# Side-chain replacements in a nanobody against a response regulator

The target is a response regulator from Sphingobacterium, possibly just one domain of it.

Target sequence: MKNLIIILFGKNEEILHTLQRIITGTSGWQAVIQQDLSTCKKYLSSYPVDILLLSSGLSTLEETEIMDHLSYLDHPIGLIKHYGGGSGLLKNEIYSLFPDLIPSK

Starting nanobody, numbered sequentially along the chain: QVQLQESGGGLVQAGGSLRLSCAASGTIFNIYYMGWYRQAPGKERELVAGIYSQGITLYADSVKSRFTISRDNAKNTVYLQMNSLKPEDTAVYYCAADVWAGSRERYWGQGTQVTVSS

Backbone model:
Amino acid sequence: MKNLIIILFGKNEEILHTLQRIITGTSGWQAVIQQDLSTCKKYLSSYPVDILLLSSGLSTLEETEIMDHLSYLDHPIGLIKHYGGGSGLLKNEIYSLFPDLIPSK
Amino acid sequence: QVQLQESGGGLVQAGGSLRLSCAASGTIFNIYYMGWYRQAPGKERELVAGIYSQGITLYADSVKSRFTISRDNAKNTVYLQMNSLKPEDTAVYYCAADVWAGSRERYWGQGTQVTVSS
């Protein structure tokens, strides 16, 4: 089992919960919803996170500030810009970052 | 298991340009991010620029518009084009590569000195 911790940062609650359900449908994968910039930055600094996923509803300033915050972490985490909502392509985006997660036969 | 070798550092006058290169060798598949960091005497190491495997770039505010990060996937090499150099850019520049192999792992190069004289 390969563990994965993803922050879902965005403003649209329906989209965020859909993404969370898709992610947690895979054993060992966890999704943490964050809607507030300041709280999201604190979480990124305080806990191990593998991917930051940017979802719908963020202002350009919020996107810029959270990406700038990534530059101050001890090591960068994966980054996905997922503005299309509860897309069926979410797992492909994750696999594109971390090909080792792709299920083998 | 990833080895990183920086090159391209040196002494340059203010306003000049340098191009840094960092070549990755070893087990180099699954590198999702490569970046340039710098450390000046008496200061903490800081990000200069980074690039994700899908092409997204990050830049420190102090180098925006002056520095450009790029990557050559065929050579597993990342580049930092540094233009309009200032004395405050003087530092040892380190390459980093981040891989995923069940967890995130980071590898560092040995560093290359960049000195910008006024």

All structures and binding outcomes here are computer predictions, not measurements.

## Trial 1: R104P

Which way does R104P, in the binder's CDR3, shift affinity for the target?

Prediction: Sharply downward. R104 forms a salt bridge with the target's D50 and hydrogen bonds to its H75 and V49 backbone. Proline can supply none of these and restricts the loop, which may explain why the variant has no reliable pose. The starting design remains the running best.

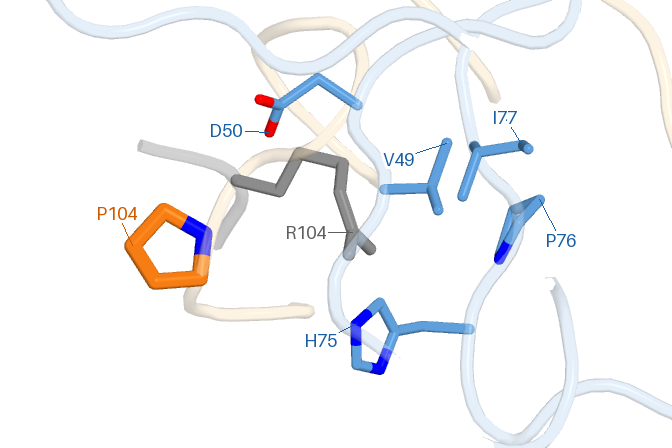
R104P overlaid on the earlier pose near V49, D50 and H75, with the old side chain gray, the new one orange and target residues blue. These views use one predicted model apiece and draw its polar contacts as dashes; some don't hold up in repeat predictions, and the text doesn't count them.

## Trial 2: D98Q

If we introduce D98Q in CDR3, should we expect the binder to improve?

Prediction: No, expect a steep decline. D98 rests against the target's P76, while the glutamine variant cannot be placed with confidence. The short, charged aspartate may help shape CDR3, since its contact alone hardly explains the loss. D98 stays.

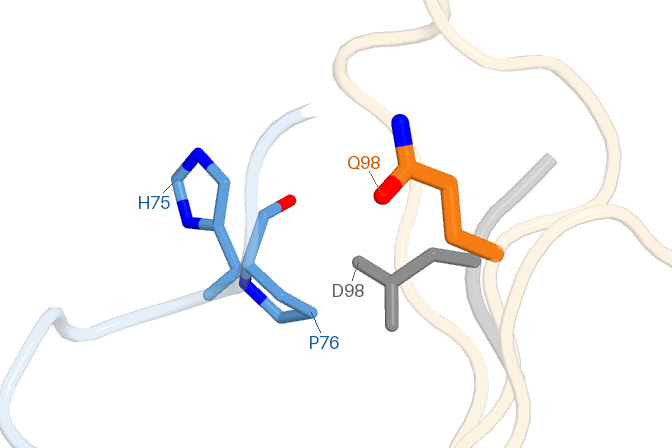
D98Q overlaid on the earlier pose, near target H75 and P76.

## Trial 3: R106L

After R106L, also in CDR3, does the binder attach better than before?

Prediction: No, it attaches far less well. R106 lies against H75 in a target loop, and with leucine the binding pose becomes uncertain. This spot may suit a long side chain with a polar tip better than a branched hydrocarbon. We keep R106.

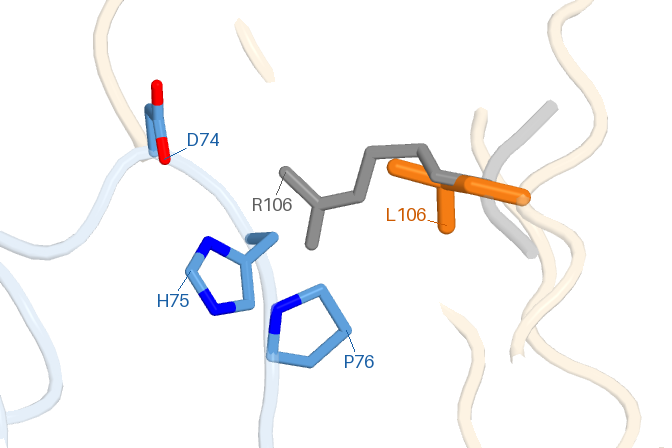
R106L beside target D74, H75 and P76.

## Trial 4: A101R

In which direction does A101R, in CDR3, move affinity?

Prediction: Upward; affinity likely rises. Alanine and arginine both merely graze the target's D100, so the contacts do not explain the gain. A positive charge near that acidic residue could help at a distance, although no salt bridge appears. This variant becomes the running best.

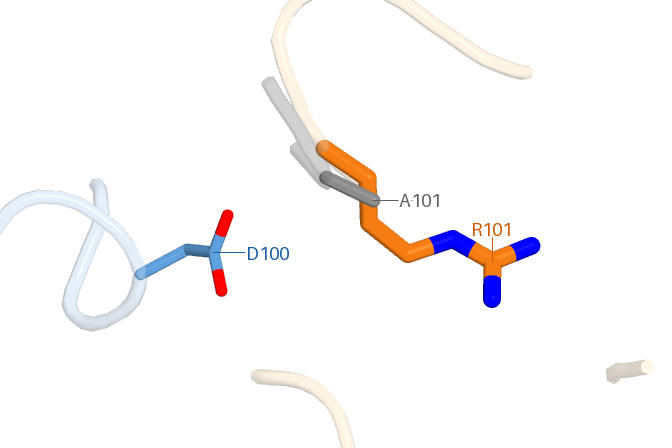
A101R beside target D100.

## Trial 5: Y33S

Should we expect an improvement from Y33S in CDR1?

Prediction: No, expect a decline. Y33 leans on the target's P76, which serine scarcely reaches. The binder's N30 also loses contact with target P99, and its R104 with target I77. Aromatic rings stack well against proline, and serine probably leaves that surface uncovered. Y33 is retained.

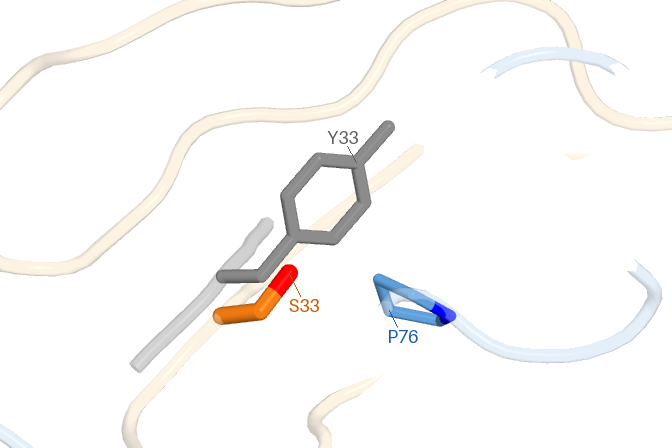
Y33S beside target P76.

## Trial 6: Y32F and Y52W

With Y32F in CDR1 and Y52W in CDR2, does the binder hold the target better?

Prediction: Yes, it holds better. Y32 donates a hydrogen bond to the target's P76 backbone and touches L97 and F98. F32 gives up that bond and lies along target P76, I77, G78 and F98. Y52 sits along target I77 to L79, bonding to the I77 backbone, whereas the larger W52 reaches M67, L70 and L79.

Elsewhere, the binder's framework Y37 and L47 gain hydrogen bonds to target S71 and Y72, and its D61 moves away from the like-charged target D68. Binder Y33 loses target P76, and binder Q54 loses its bond to target L79. Better coverage of nonpolar surface is a plausible cause, but neither replacement can be credited alone. Both enter the running best.

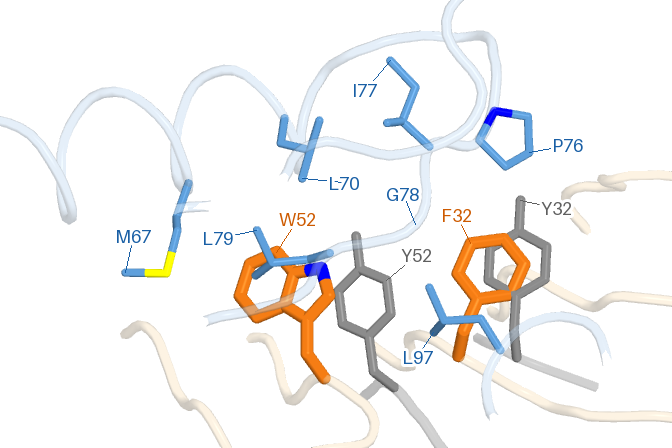
Y32F and Y52W among target M67, L70, P76, I77, G78, L79 and L97.

## Trial 7: G102W

What does G102W, in CDR3, do to affinity?

Prediction: Little; affinity is likely about unchanged. G102 brushes the target's K2 and D100, and tryptophan finds no lasting partner. Binder R106 gains a backbone hydrogen bond with target D74, while binder N30 and R104 lose bonds to the target's S96 and P76 backbones. A large ring seems to add little without a surface to cover. The running best keeps G102.

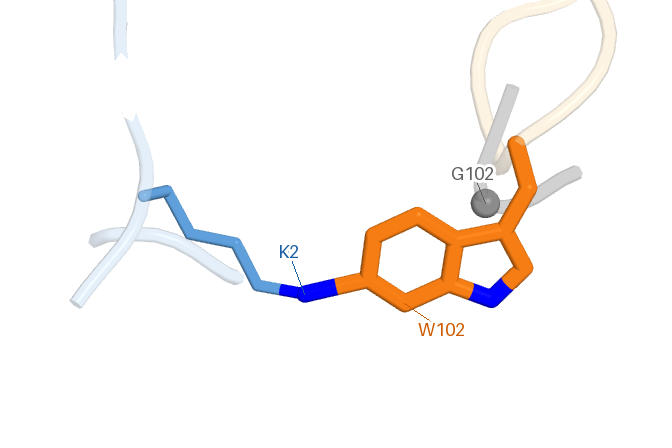
G102W near target K2, with the old binder overlaid on the new pose.

## Trial 8: E105M

If we make E105M in CDR3, should the binder improve?

Prediction: No, expect a large decline. E105 only skims the target's P76, and methionine makes no consistent contact. Binder Q54 picks up target L97, but binder N30, Y37 and L47 lose hydrogen bonds to target S96, S71 and Y72. These scattered changes suggest an indirect role for glutamate, perhaps in supporting the loop. E105 stays.

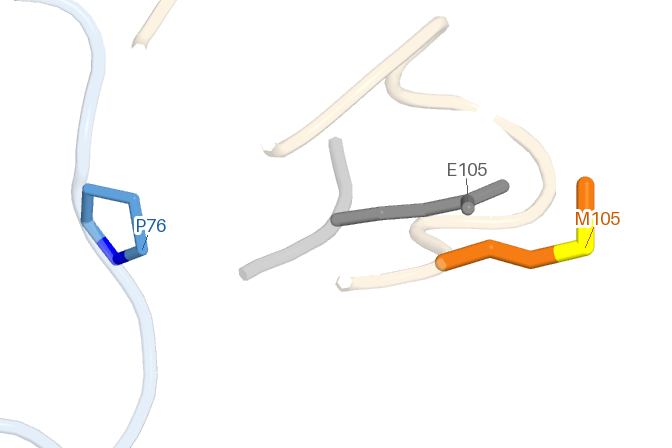
E105M beside target P76.

## Trial 9: L58P

Does the binder attach better after L58P in CDR2?

Prediction: No, it attaches much less well. L58 sits against the target's T64 and its helical M67 and D68, while the proline variant yields no dependable pose. Proline shortens the nonpolar side chain and removes a backbone NH, so it may disturb both the contact and the binder's local fold. We keep L58.

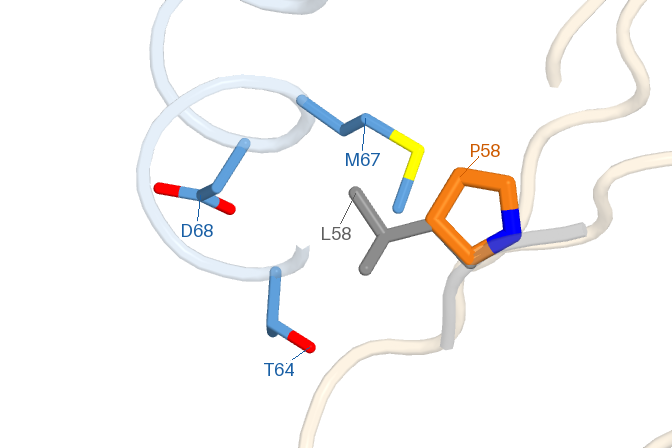
L58P overlaid on the earlier pose, near target T64, M67 and D68.

## Trial 10: Y33L and R106Q

Which way does affinity go with Y33L in CDR1 and R106Q in CDR3?

Prediction: Far downward. In the running best, Y33 only grazes the target's S71, and R106 lightly touches its L70, S71, L73 and P76. With both replaced, the complex cannot be modelled convincingly. Such faint contacts do not account for the drop, and we cannot divide the blame, though each position has already fared badly with another replacement. Neither is adopted.

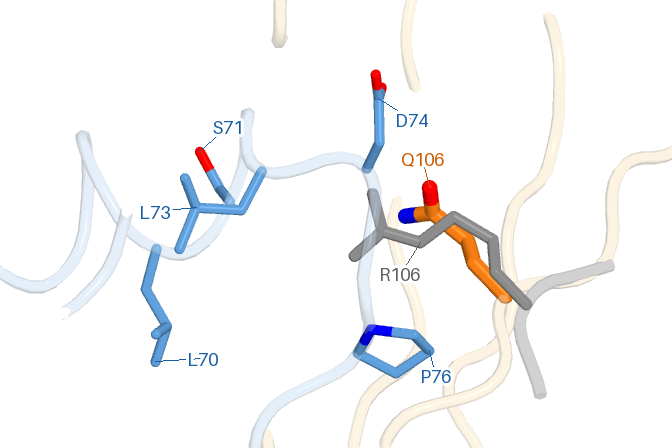
R106Q overlaid on the earlier pose, near target L70, S71, L73, D74 and P76.

## Trial 11: W52K and R104I

Should we expect a better binder from W52K in CDR2 together with R104I in CDR3?

Prediction: No, expect a much weaker one, with no trustworthy pose. W52 covers the target's M67, L70 and L79. R104 forms a salt bridge with target D50, bonds to the P76 backbone and touches F98. The pair puts a charge at a nonpolar patch and removes one from beside an acid, and either could be costly. The running best stands.

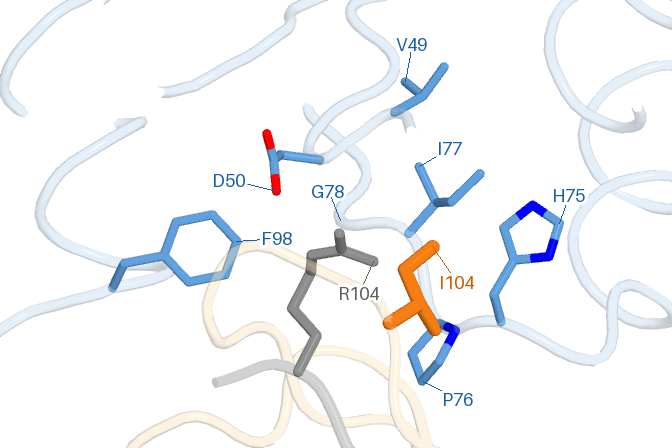
R104I overlaid on the earlier pose, near target D50, P76 and F98.

## Trial 12: Q54N

After Q54N in CDR2, does the binder attach more firmly?

Prediction: Yes, it attaches better. Q54 hydrogen bonds to the backbone of the target's K81, while asparagine, one carbon shorter, bonds to the L79 backbone in the same strand. Binder W52 gains a bond to the target's I77 backbone, and binder Y33 and L58 settle against target P76 and S71. The framework bonds from Y37 and L47 disappear. The shorter amide may let CDR2 fit the strand more closely. N54 joins the running best.

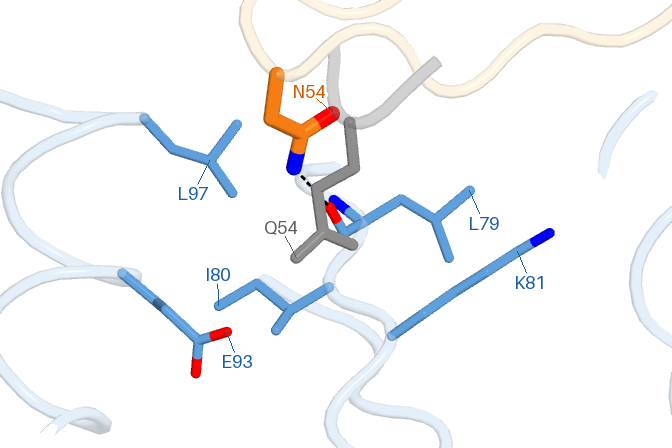
Q54N beside target L79, I80 and K81.

## Trial 13: S53D

How does S53D, in CDR2, shift affinity?

Prediction: Steeply downward. S53 sits at the edge of contact with the target's helical S96 and L97, and the aspartate variant has no clear binding pose. A larger, charged group may be hard to accommodate beside that leucine. S53 stays.

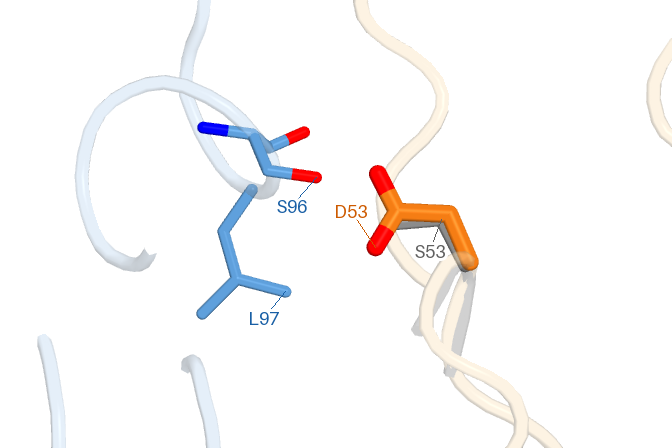
S53D overlaid on the earlier pose, near target S96 and L97.

## Trial 14: F32M and G102H

If we combine F32M in CDR1 with G102H in CDR3, should the binder improve?

Prediction: No, expect a decline. F32 covers the target's I77, G78 and F98, whereas methionine meets P76, I77 and F98. G102 skims target N3 and D100, and histidine holds no stable contact. The pose shifts, restoring the bonds from binder Y37 and L47 but separating binder Y33 from target P76 and binder L58 from target S71. A flat ring may suit the surface over G78 better, but the two effects cannot be separated. Neither replacement is kept.

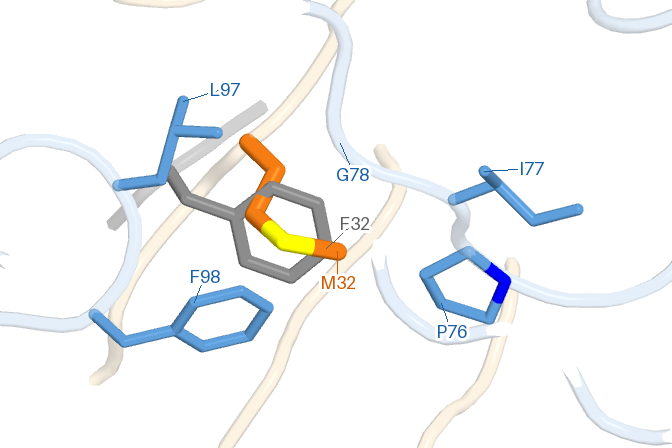
F32M among target P76, I77, G78, L97 and F98.

## Trial 15: I56L

Does I56L, in CDR2, make the binder attach better?

Prediction: No, it attaches about as before. I56 rests on the target's L79 and K81, and leucine keeps these contacts and adds I80. The two side chains match in size and hydrophobicity, and the strand seems to accept either. The running best retains I56.

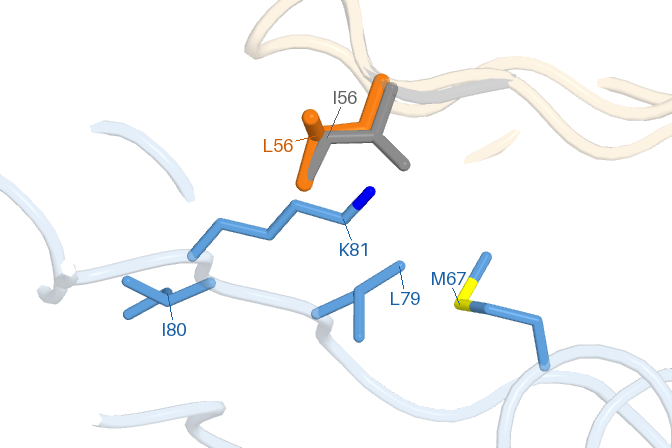
I56L beside target L79, I80 and K81.

## Trial 16: W52Q

Which way does W52Q, in CDR2, move affinity?

Prediction: Downward; affinity likely drops. W52 now lies over the target's G78 and L79 and bonds to the I77 backbone. Glutamine still touches G78 and L79, reaches L97 and bonds to the L79 backbone instead. Meanwhile binder F32 loses target I77, and binder L58 loses target S71. A hydrogen bond apparently cannot make up for a broad aromatic face. W52 stays.

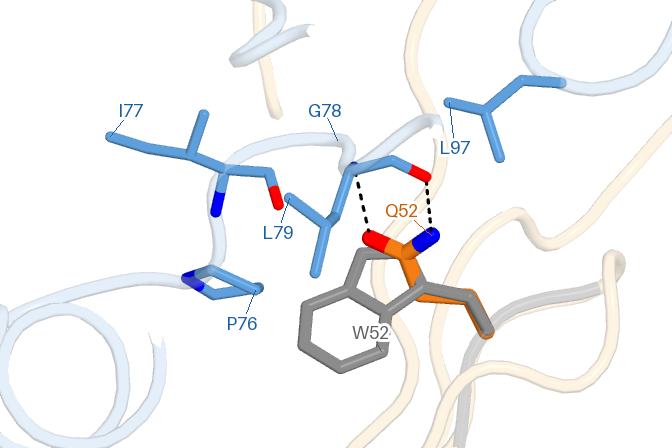
W52Q among target I77, G78, L79 and L97.

## Trial 17: Y33R and L58F

Should we expect a gain from Y33R in CDR1 with L58F in CDR2?

Prediction: No, expect a large loss. Y33 rests against the target's P76, which arginine hardly meets. L58 contacts target M67 and S71, and phenylalanine adds D68. Binder R104 also regains its salt bridge to target D50, so added contacts do not guarantee a better prediction. Losing the ring at position 33 may matter, as it seemed to with Y33S, but L58F could contribute too. Both are set aside.

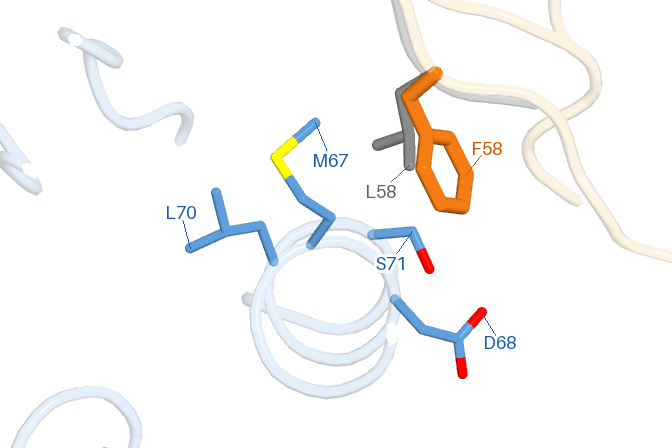
L58F beside target M67, D68, L70 and S71.

## Trial 18: N54M

After N54M in CDR2, does the binder attach better than before?

Prediction: No, it attaches far less well, and its pose is uncertain. N54 hydrogen bonds to the target's L79 backbone, as glutamine does in the starting design. Methionine has no amide to offer, which suggests that this position needs a polar partner for the strand. We keep N54.

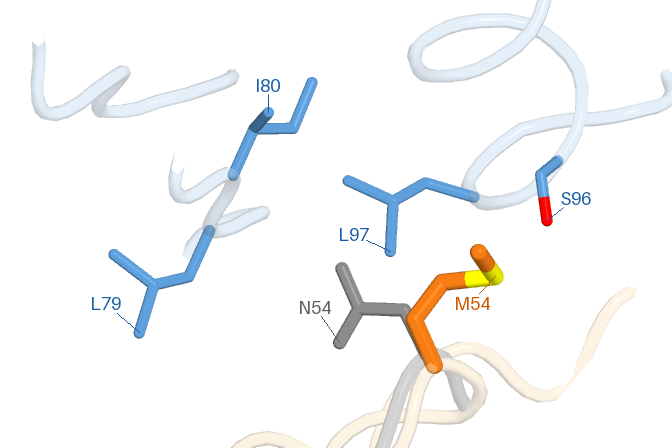
N54M overlaid on the earlier pose, near target L79, I80, S96 and L97.

## Trial 19: R101S

In which direction does R101S, in CDR3, shift affinity?

Prediction: Sharply downward. Arginine and serine both make only glancing contact with the target's D100, so again the contacts offer no explanation. Arginine's advantage over both alanine and serine is consistent with a longer-range attraction to that acid. R101 stays.

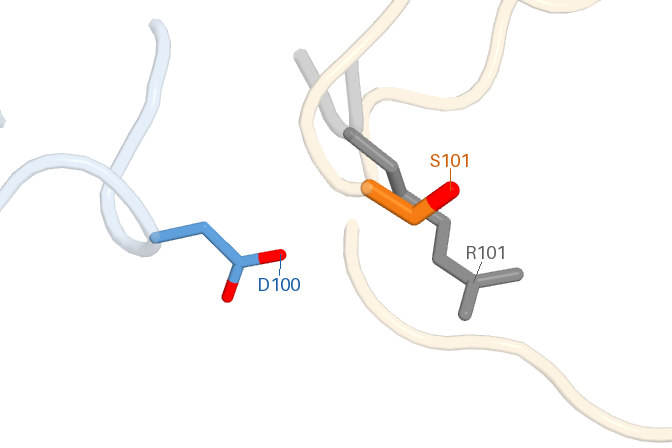
R101S beside target D100.

## The resulting design

The best design overall carries Y32F, Y52W, Q54N and A101R. It is predicted to bind far better than the starting nanobody, with a confidently modelled interface.

Final sequence: QVQLQESGGGLVQAGGSLRLSCAASGTIFNIFYMGWYRQAPGKERELVAGIWSNGITLYADSVKSRFTISRDNAKNTVYLQMNSLKPEDTAVYYCAADVWRGSRERYWGQGTQVTVSS

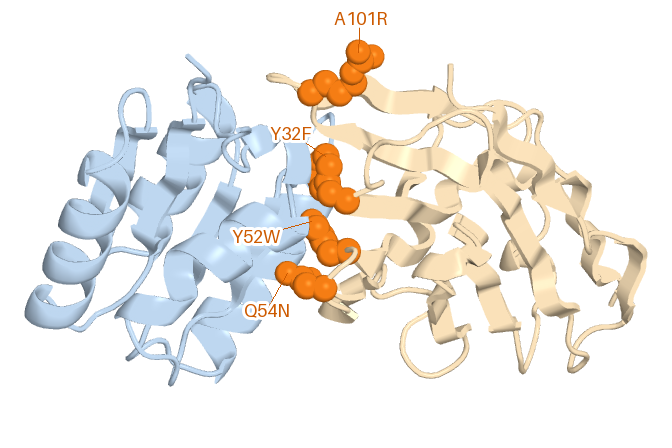
The final complex, with the target pale blue, the binder pale orange and the side chains that differ from the start as orange spheres.

## What this target wants from a binder

The predictions favor aromatic cover for the target's stretch from P76 to L79 and the nearby F98. Binder Y33 meets P76, F32 covers I77, G78 and F98, and W52 lies over G78 and L79, although F32 and W52 are introduced only as a pair. Binder W100, never varied here, covers target L4, F98 and L101 and bonds to D50.

Along the target's strand, the predictions favor a short amide at binder position 54 to bond with the L79 backbone, and either isoleucine or leucine at 56. Binder L58 supplies nonpolar contact with the helix at target M67 and S71.

In CDR3, they favor arginine at 101, near target D100, and keeping D98, R104, E105 and R106, even where direct contacts look modest. Extra bulk at 102 brings no predicted gain.

The replacements to avoid are proline at binder positions 58 and 104, aspartate at 53, methionine at 54, and any that remove the rings at 33 and 52 or the charges in CDR3.